Researcher: The target is a DUF3553 domain-containing protein from a Chloroflexota bacterium.

Target sequence: MTKYIWRVKTRLPERYLTPCKVLARGKMNTCLVEFEDGYQVTTSRNYVMKWETMQRKLAKRSLKKSDISKNSNA

Starting nanobody, numbered sequentially: QVQLQESGGGLVQAGGSLRLSCAASGSISPLDLMGWYRQAPGKLRELVAAITSKGYLFYADSVKGRFTISRDNAKNTVYLQMNSLKAEDTAVYYCNALDATDYEEYVYWGQGTQVTVSS

Computed backbone of the complex, before any changes:
Amino acid sequence: MTKYIWRVKTRLPERYLTPCKVLARGKMNTCLVEFEDGYQVTTSRNYVMKWETMQRKLAKRSLKKSDISKNSNA
Amino acid sequence: QVQLQESGGGLVQAGGSLRLSCAASGSISPLDLMGWYRQAPGKLRELVAAITSKGYLFYADSVKGRFTISRDNAKNTVYLQMNSLKAEDTAVYYCNALDATDYEEYVYWGQGTQVTVSS
């Protein structure tokens, strides 16, 4: 069962939304991350997110009034 | 502008099956994530299943083994095969998509389709 996903396109964009594990946490907001193919990277903890957190965030992000207004207004 | 259109909802007997479809229009490339959420009266909207453009799958525990999500990237369409339906599956089902650039995440929702499972 995958606990985390890679949540950014600005670093390793080919891995955006792919499952990964956090193997260790370091100082200065760093962590060691491993992807399903065995590739490992030391990176910011901000670049990964638990899948459950992501899905709850998406579930709460309904069509906001501001998002609709920007799309509707010239 | 991406628009999502659901189809396939309806009334079904417990133990039955339904297949939902959701077509995305207004995007040339595959959307990064497509999926289904559901909301029953008085409850929060919850994940049912999601699939990435690369084919990674996510399921809620309550539907594993009964529901199958799939997608056709060429048509930007996501499907939900729902088998062994139970009364607790009764809800409005919403198609959802996430598409991202380096700087922005865009979230889209369909209008929802009712699924009603009778005993």

Modeller: All structures and binding effects here are inferred by computation rather than observed.

Researcher: The first candidate combines Tyr56Phe in the binder's CDR2 with Ala100Pro in CDR3. Tyr56 lies against target Thr18 and Pro19, while Ala100 touches target Lys9 and Tyr16 and hydrogen-bonds to Lys9 through its backbone. What happens?

Modeller: It is predicted to bind far worse, with no reliable placement on the target. Proline lacks a backbone NH and restricts the loop, which may disrupt the Lys9 bond, but the lost tyrosine hydroxyl could also matter.

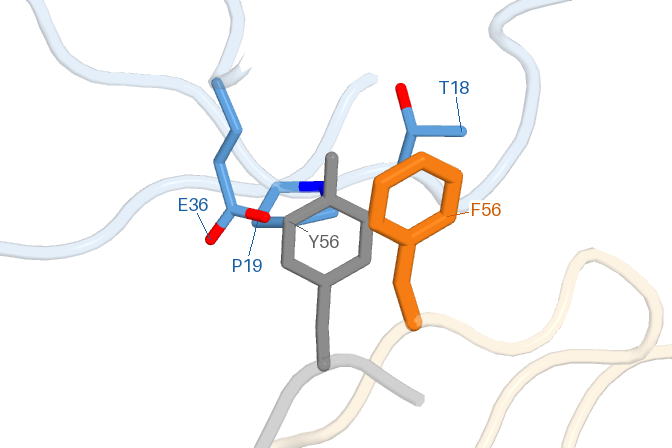
Tyr56Phe near target Thr18, Pro19 and Glu36, with old side chains gray, new ones orange and target residues blue. The close-ups each come from a single predicted structure, whose polar contacts are dashed; the description keeps to bonds found in a majority of the models.

Researcher: What about Thr52Pro in CDR2 with Asp102Pro in CDR3? Thr52 grazes target Leu17, and Asp102 rests on target Thr10.

Modeller: The modelled interface deteriorates. Pro52 still grazes Leu17, and Pro102 only brushes Lys9 and Thr10. Binder Leu33 and Ala50 lose target Trp51, and binder Tyr56 loses Thr18, so stiffer loops may fit less well.

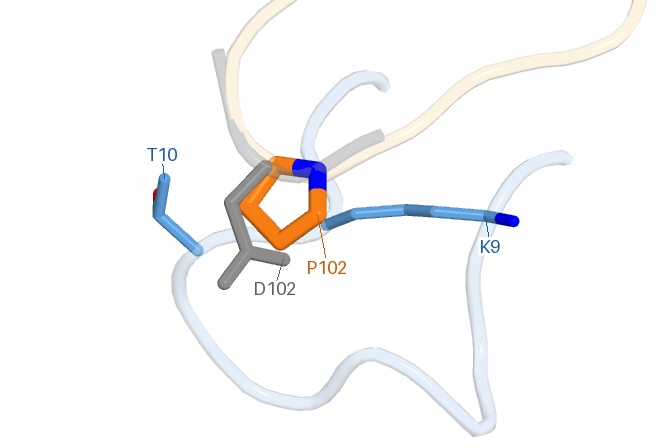
Asp102Pro beside target Lys9 and Thr10.

Researcher: Take Asp32Asn in CDR1 with Leu57Glu in CDR2. Asp32 forms a salt bridge with target Lys9 and touches Tyr16; Leu57 has no lasting contact.

Modeller: This candidate is inferior by the score. Asn32 keeps Tyr16 but loses the salt bridge, and Glu57 makes no steady contact. Although binder Tyr56 gains target Glu36, the missing charge pair is a plausible, unisolated cause.

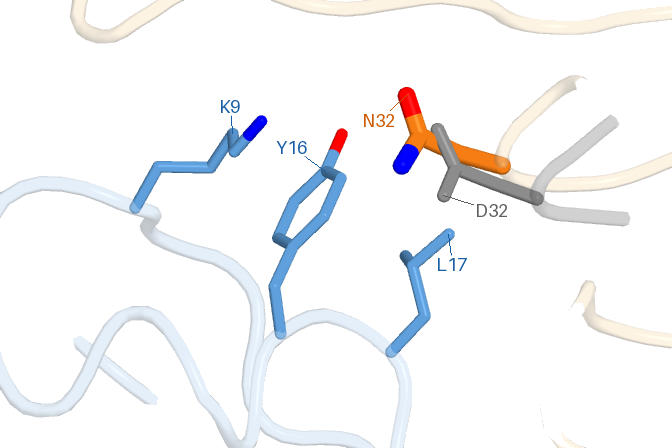
Asp32Asn with target Lys9, Tyr16 and Leu17.

Researcher: And Lys54Thr in CDR2 with Leu98His in CDR3? Lys54 hydrogen-bonds to the backbone of target Glu14, and Leu98 sits against target Leu17.

Modeller: The pair is predicted to be harmless but no help, so the baseline remains the starting design. Thr54 just reaches target Thr18, and His98 hydrogen-bonds to target Tyr16. The pose shifts, moving binder Leu33 from target Trp51 to Leu58. Gains and losses may cancel.

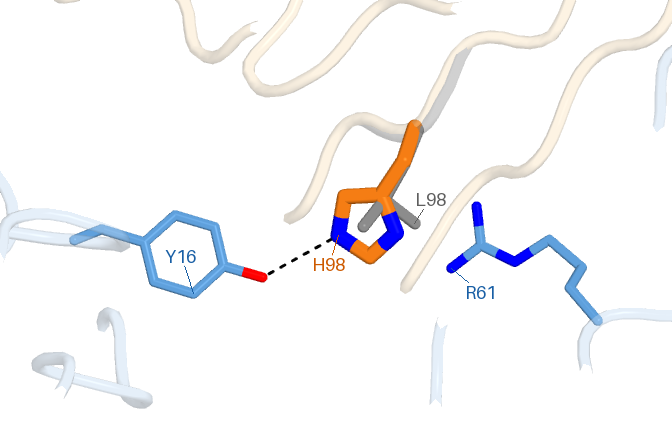
Leu98His near target Tyr16 and Arg61, with the old binder laid onto the new pose.

Researcher: How do Ala100Phe and Glu105Asp fare? In CDR3, Ala100 meets target Lys9 and Tyr16, and Glu105 holds target Arg61 by a salt bridge and a backbone hydrogen bond.

Modeller: The candidate is expected to be a much weaker binder, and its position is uncertain. The phenyl ring may be too bulky, or the shorter acid may fall short of Arg61.

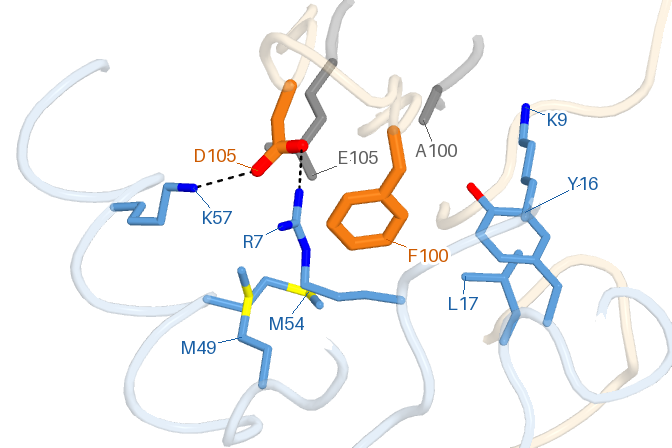
Ala100Phe and Glu105Asp, with target residues including Lys9, Tyr16 and Leu17.

Researcher: Suppose Ala100Phe comes with Asn96Leu, also in CDR3. Ala100 has the same partners, and Asn96 lightly touches target Leu58.

Modeller: Predicted binding is far worse, again without a dependable pose. The shared Phe100 suggests trouble with a large ring beside Lys9 and Tyr16, though it never appears alone.

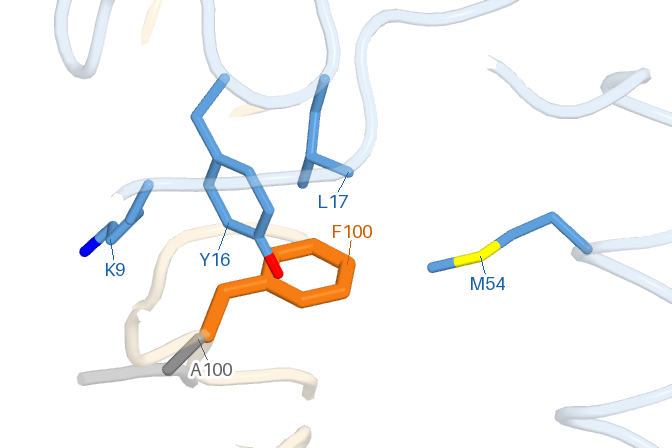
Ala100Phe near target Lys9, Tyr16, Leu17 and Met54, with the variant laid onto the earlier pose.

Researcher: What does Leu33Glu do? This CDR1 leucine leans on target Trp51.

Modeller: It is predicted to be helpful and enters the baseline. Glu33 touches target Met54 and forms a salt bridge with target Arg61. The pose shifts: binder Tyr37 moves its hydrogen bond from the backbone of target Gln55 to that of Leu58, binder Arg45 gains a backbone bond to target Ser62, and binder Leu47 leaves Trp51. The new charge pair probably favors this seating along the target's helix.

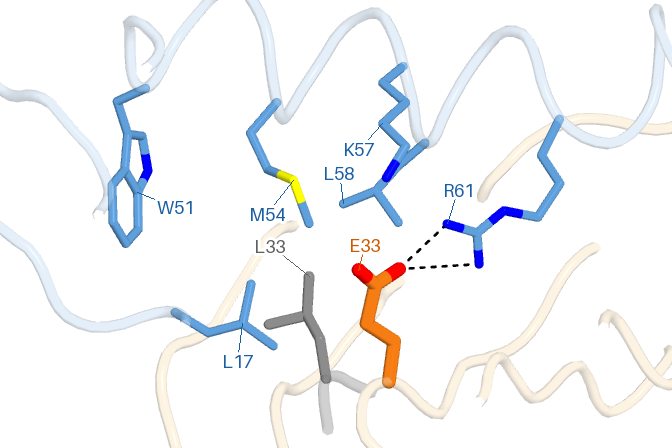
Leu33Glu with target Trp51, Met54, Leu58 and Arg61.

Researcher: Consider Tyr56Gly with Phe58Ile in CDR2. Tyr56 now contacts target Thr18, Pro19, Trp51 and Glu36, hydrogen-bonding to Glu36. Phe58 covers target Trp51, Met54, Gln55 and Leu58.

Modeller: The modelled interface deteriorates sharply, and no trustworthy pose emerges. Both rings span a broad, partly hydrophobic surface that smaller residues probably cannot cover. Their separate shares are unknown.

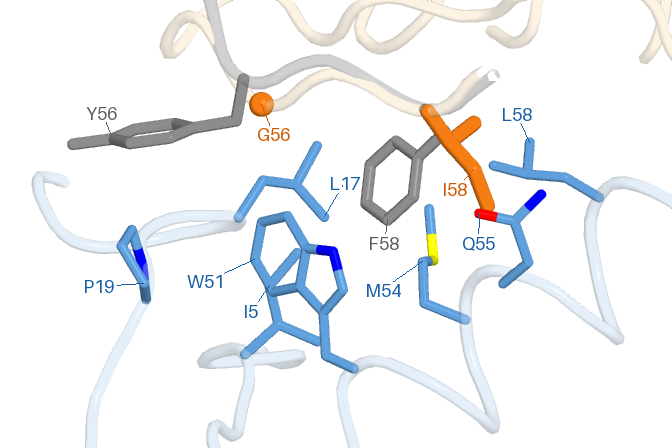
Phe58Ile and Tyr56Gly near target Pro19, Trp51, Met54 and Leu58, with the variant laid onto the earlier pose.

Researcher: And Ala100Asn with Asp102Leu? Ala100 has its backbone bond to target Lys9, and Asp102 touches target Thr10.

Modeller: This candidate is superior by the score, and both substitutions carry forward. Asn100 keeps the Lys9 bond, rests against target Tyr16 and hydrogen-bonds to it. Leu102 lies along Lys9, and binder Glu33 gains target Leu17. A compact amide may suit the tyrosine, and leucine the lysine's hydrocarbon stem, but this pairing cannot divide the credit.

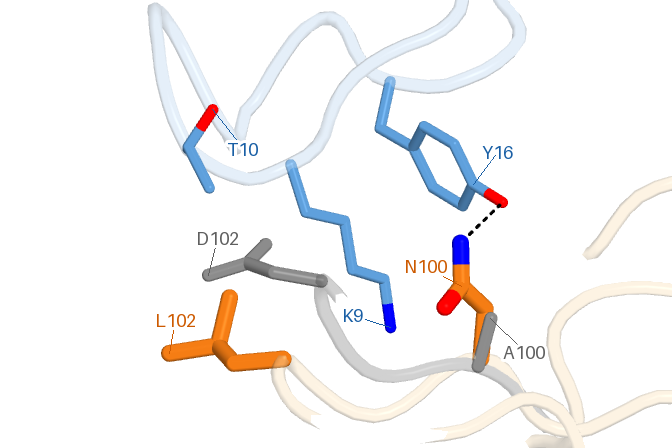
Ala100Asn and Asp102Leu with target Lys9, Thr10 and Tyr16.

Researcher: What about Ser29Val, at a CDR1 position without a steady target contact?

Modeller: The score is essentially unchanged, and the baseline keeps serine. Valine also stays clear of the target, which probably explains the indifference.

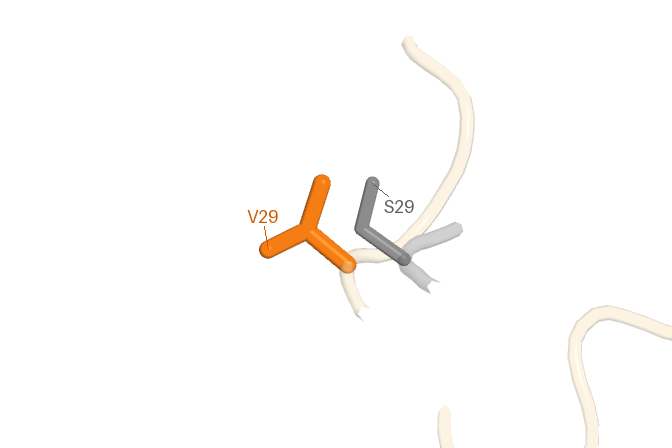
Ser29Val, with no target residue near enough to draw.

Researcher: How does Asn100Ile compare? Asn100 has the backbone bond to target Lys9, plus packing and a hydrogen bond with Tyr16.

Modeller: It is predicted to be very harmful. Ile100 retains the Lys9 bond and the packing but cannot hydrogen-bond to Tyr16, and binder Lys54 loses a bond to that tyrosine's backbone. With the proline and phenylalanine candidates, this suggests the site prefers a small or compact polar residue to a bulky or rigid nonpolar one.

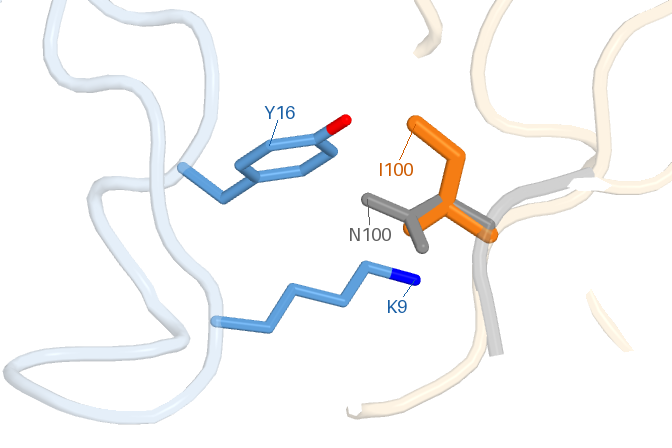
Asn100Ile beside target Lys9 and Tyr16.

Researcher: What of the reversion Glu33Leu? Glu33 touches target Leu17 and Met54 and pairs with Arg61.

Modeller: The design is predicted to bind much worse. Leu33 returns to target Trp51 and the pose slides back, with binder Tyr37 bonding to the Gln55 backbone and binder Arg45 losing Ser62. That supports the salt bridge as what sets the seating.

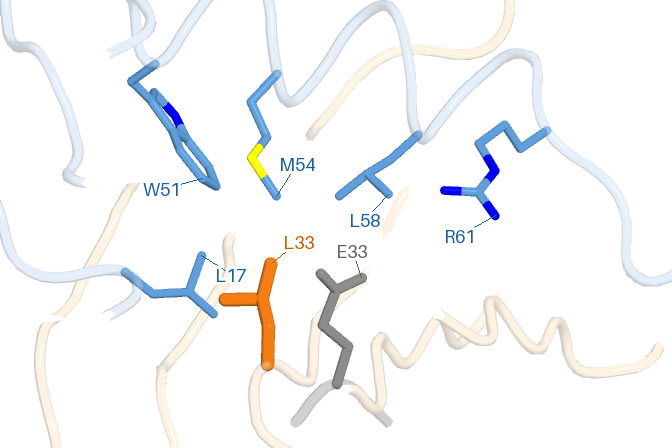
Glu33Leu with target Leu17, Trp51, Met54 and Arg61.

Researcher: And Ser53Ala? This CDR2 serine makes no consistent target contact.

Modeller: The modelled interface improves, so Ala53 joins the baseline. It has no steady contact either, but neighboring Lys54 switches its hydrogen bond from the backbone of target Tyr16 to that of Glu14. The loop may settle differently, though the contacts don't clearly explain the gain.

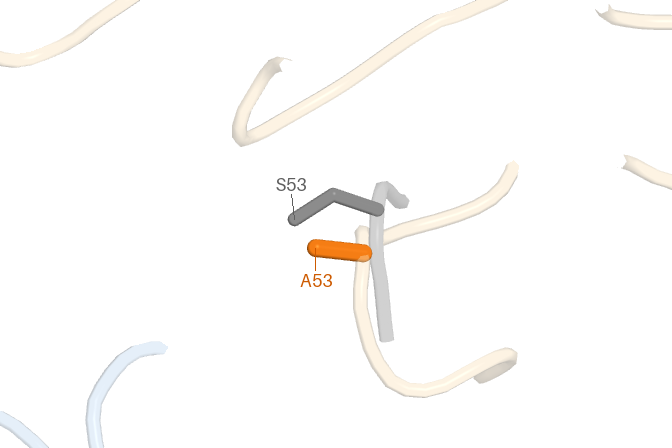
Ser53Ala, with no target residue close enough to show.

Researcher: What does Tyr106Arg do, at a CDR3 position that stays off the target?

Modeller: It is predicted to be harmless, without earning a place in the baseline. Arg106 finds no regular partner, and binder Leu102 loses Lys9, suggesting that this contact is dispensable.

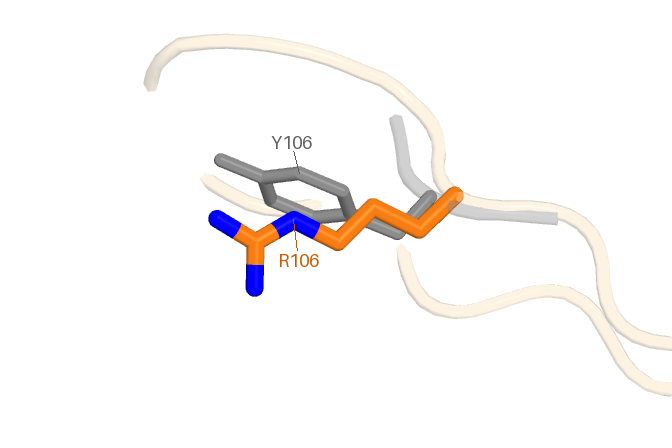
Tyr106Arg, with no target residue in drawing range.

Researcher: Take Pro30Ile in CDR1 with Lys54Arg. Pro30 has no stable contact; Lys54 bonds to the backbone of target Glu14 and touches Thr18.

Modeller: Predicted binding is about level, and the baseline stands. Ile30 stays off the target. Arg54 keeps the bond and leans on Glu14 instead of Thr18, so either long basic side chain seems to serve.

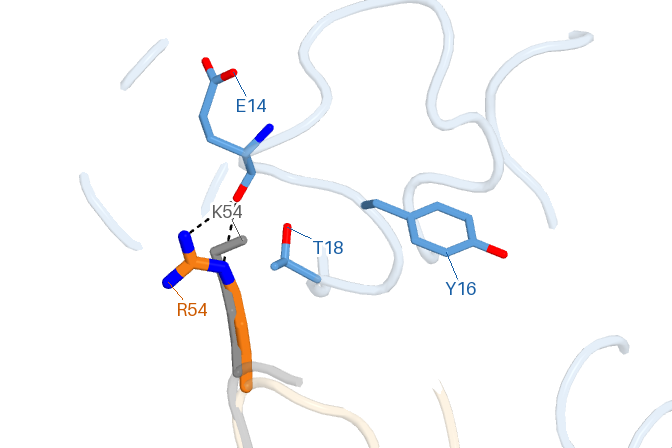
Lys54Arg with target Glu14, Tyr16 and Thr18.

Researcher: What if Lys54Arg comes with Glu104Gly in CDR3? Lys54 has those same contacts, and Glu104 has no persistent one.

Modeller: This is neither superior nor inferior by the score, so neither substitution is kept. Arg54 again bonds to and touches Glu14, while Gly104 remains unengaged. The pose shifts and binder Leu102 leaves Lys9, apparently at little cost.

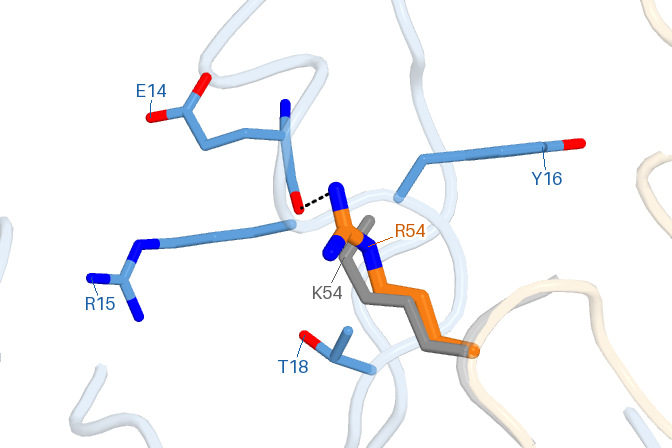
Lys54Arg with target Glu14, Arg15, Tyr16 and Thr18.

Researcher: How about Glu33Asp? Glu33 currently touches target Leu17 and forms its salt bridge with Arg61.

Modeller: A far weaker binder is expected. Asp33 only skims target Leu17 and Trp51, and the bridge is gone. As the pose shifts, binder Leu47 loses target Leu58 and Ala59, and binder Leu98 loses Arg61. Aspartate keeps the charge but, being a methylene shorter, probably lacks the reach.

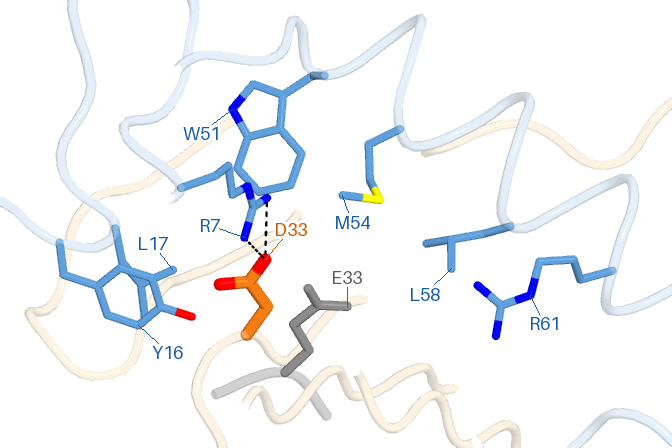
Glu33Asp with target Leu17, Trp51, Leu58 and Arg61.

Researcher: And Glu33Met with Leu98Val? Glu33 engages target Leu17 and Arg61, and Leu98 also rests against Arg61.

Modeller: The candidate is greatly inferior by the score. Met33 turns to target Trp51, Val98 meets target Leu58, and binder Tyr37 loses its bond to the Leu58 backbone as the pose shifts. Methionine offers length without charge, echoing leucine at this position, although Val98 may contribute.

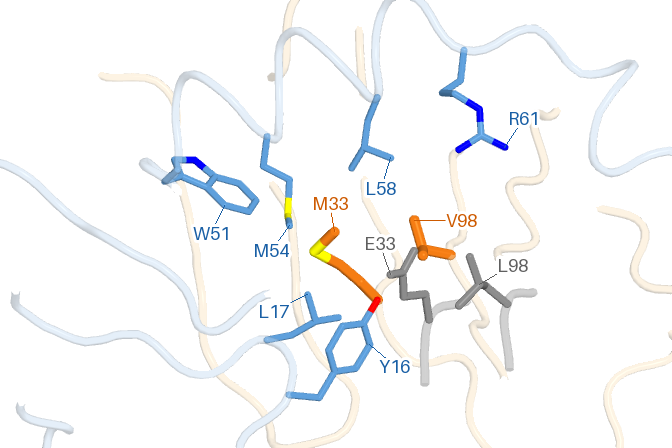
Glu33Met and Leu98Val with target Trp51, Leu58 and Arg61.

Researcher: Which design is best overall?

Modeller: The one carrying Leu33Glu, Ser53Ala, Ala100Asn and Asp102Leu. It is predicted to bind far better than the start, with a confidently modelled interface.

Its sequence is: QVQLQESGGGLVQAGGSLRLSCAASGSISPLDEMGWYRQAPGKLRELVAAITAKGYLFYADSVKGRFTISRDNAKNTVYLQMNSLKAEDTAVYYCNALDNTLYEEYVYWGQGTQVTVSS

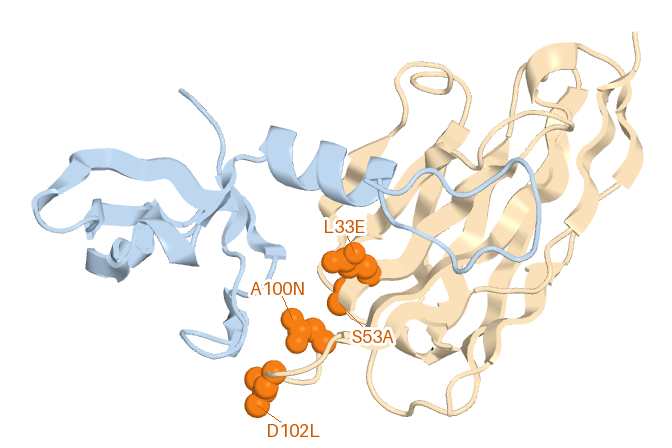
The final complex, with the target pale blue, the binder pale orange and changed side chains as orange spheres.

Researcher: What does this target want from a binder?

Modeller: The predictions favor acids facing its basic residues: binder Glu33, long enough to reach target Arg61, and probably Asp32 against target Lys9. Binder Asn96, Leu98, Val107 and Trp109 also surround Arg61. At binder position 100, they favor a compact polar residue that hydrogen-bonds to target Tyr16 while its backbone holds Lys9.

They also favor keeping the aromatic binder pair Tyr56 and Phe58 over target Pro19, Trp51 and Met54, with framework Tyr37 and Leu47 against target Leu58. Alanine is preferred to serine at binder position 53, and position 54 accepts lysine or arginine.

They argue against a shorter or uncharged residue at binder position 33, bulky nonpolar residues at 100, and removing both CDR2 rings. New prolines in the contacting loops also look risky, though that evidence comes only from paired substitutions.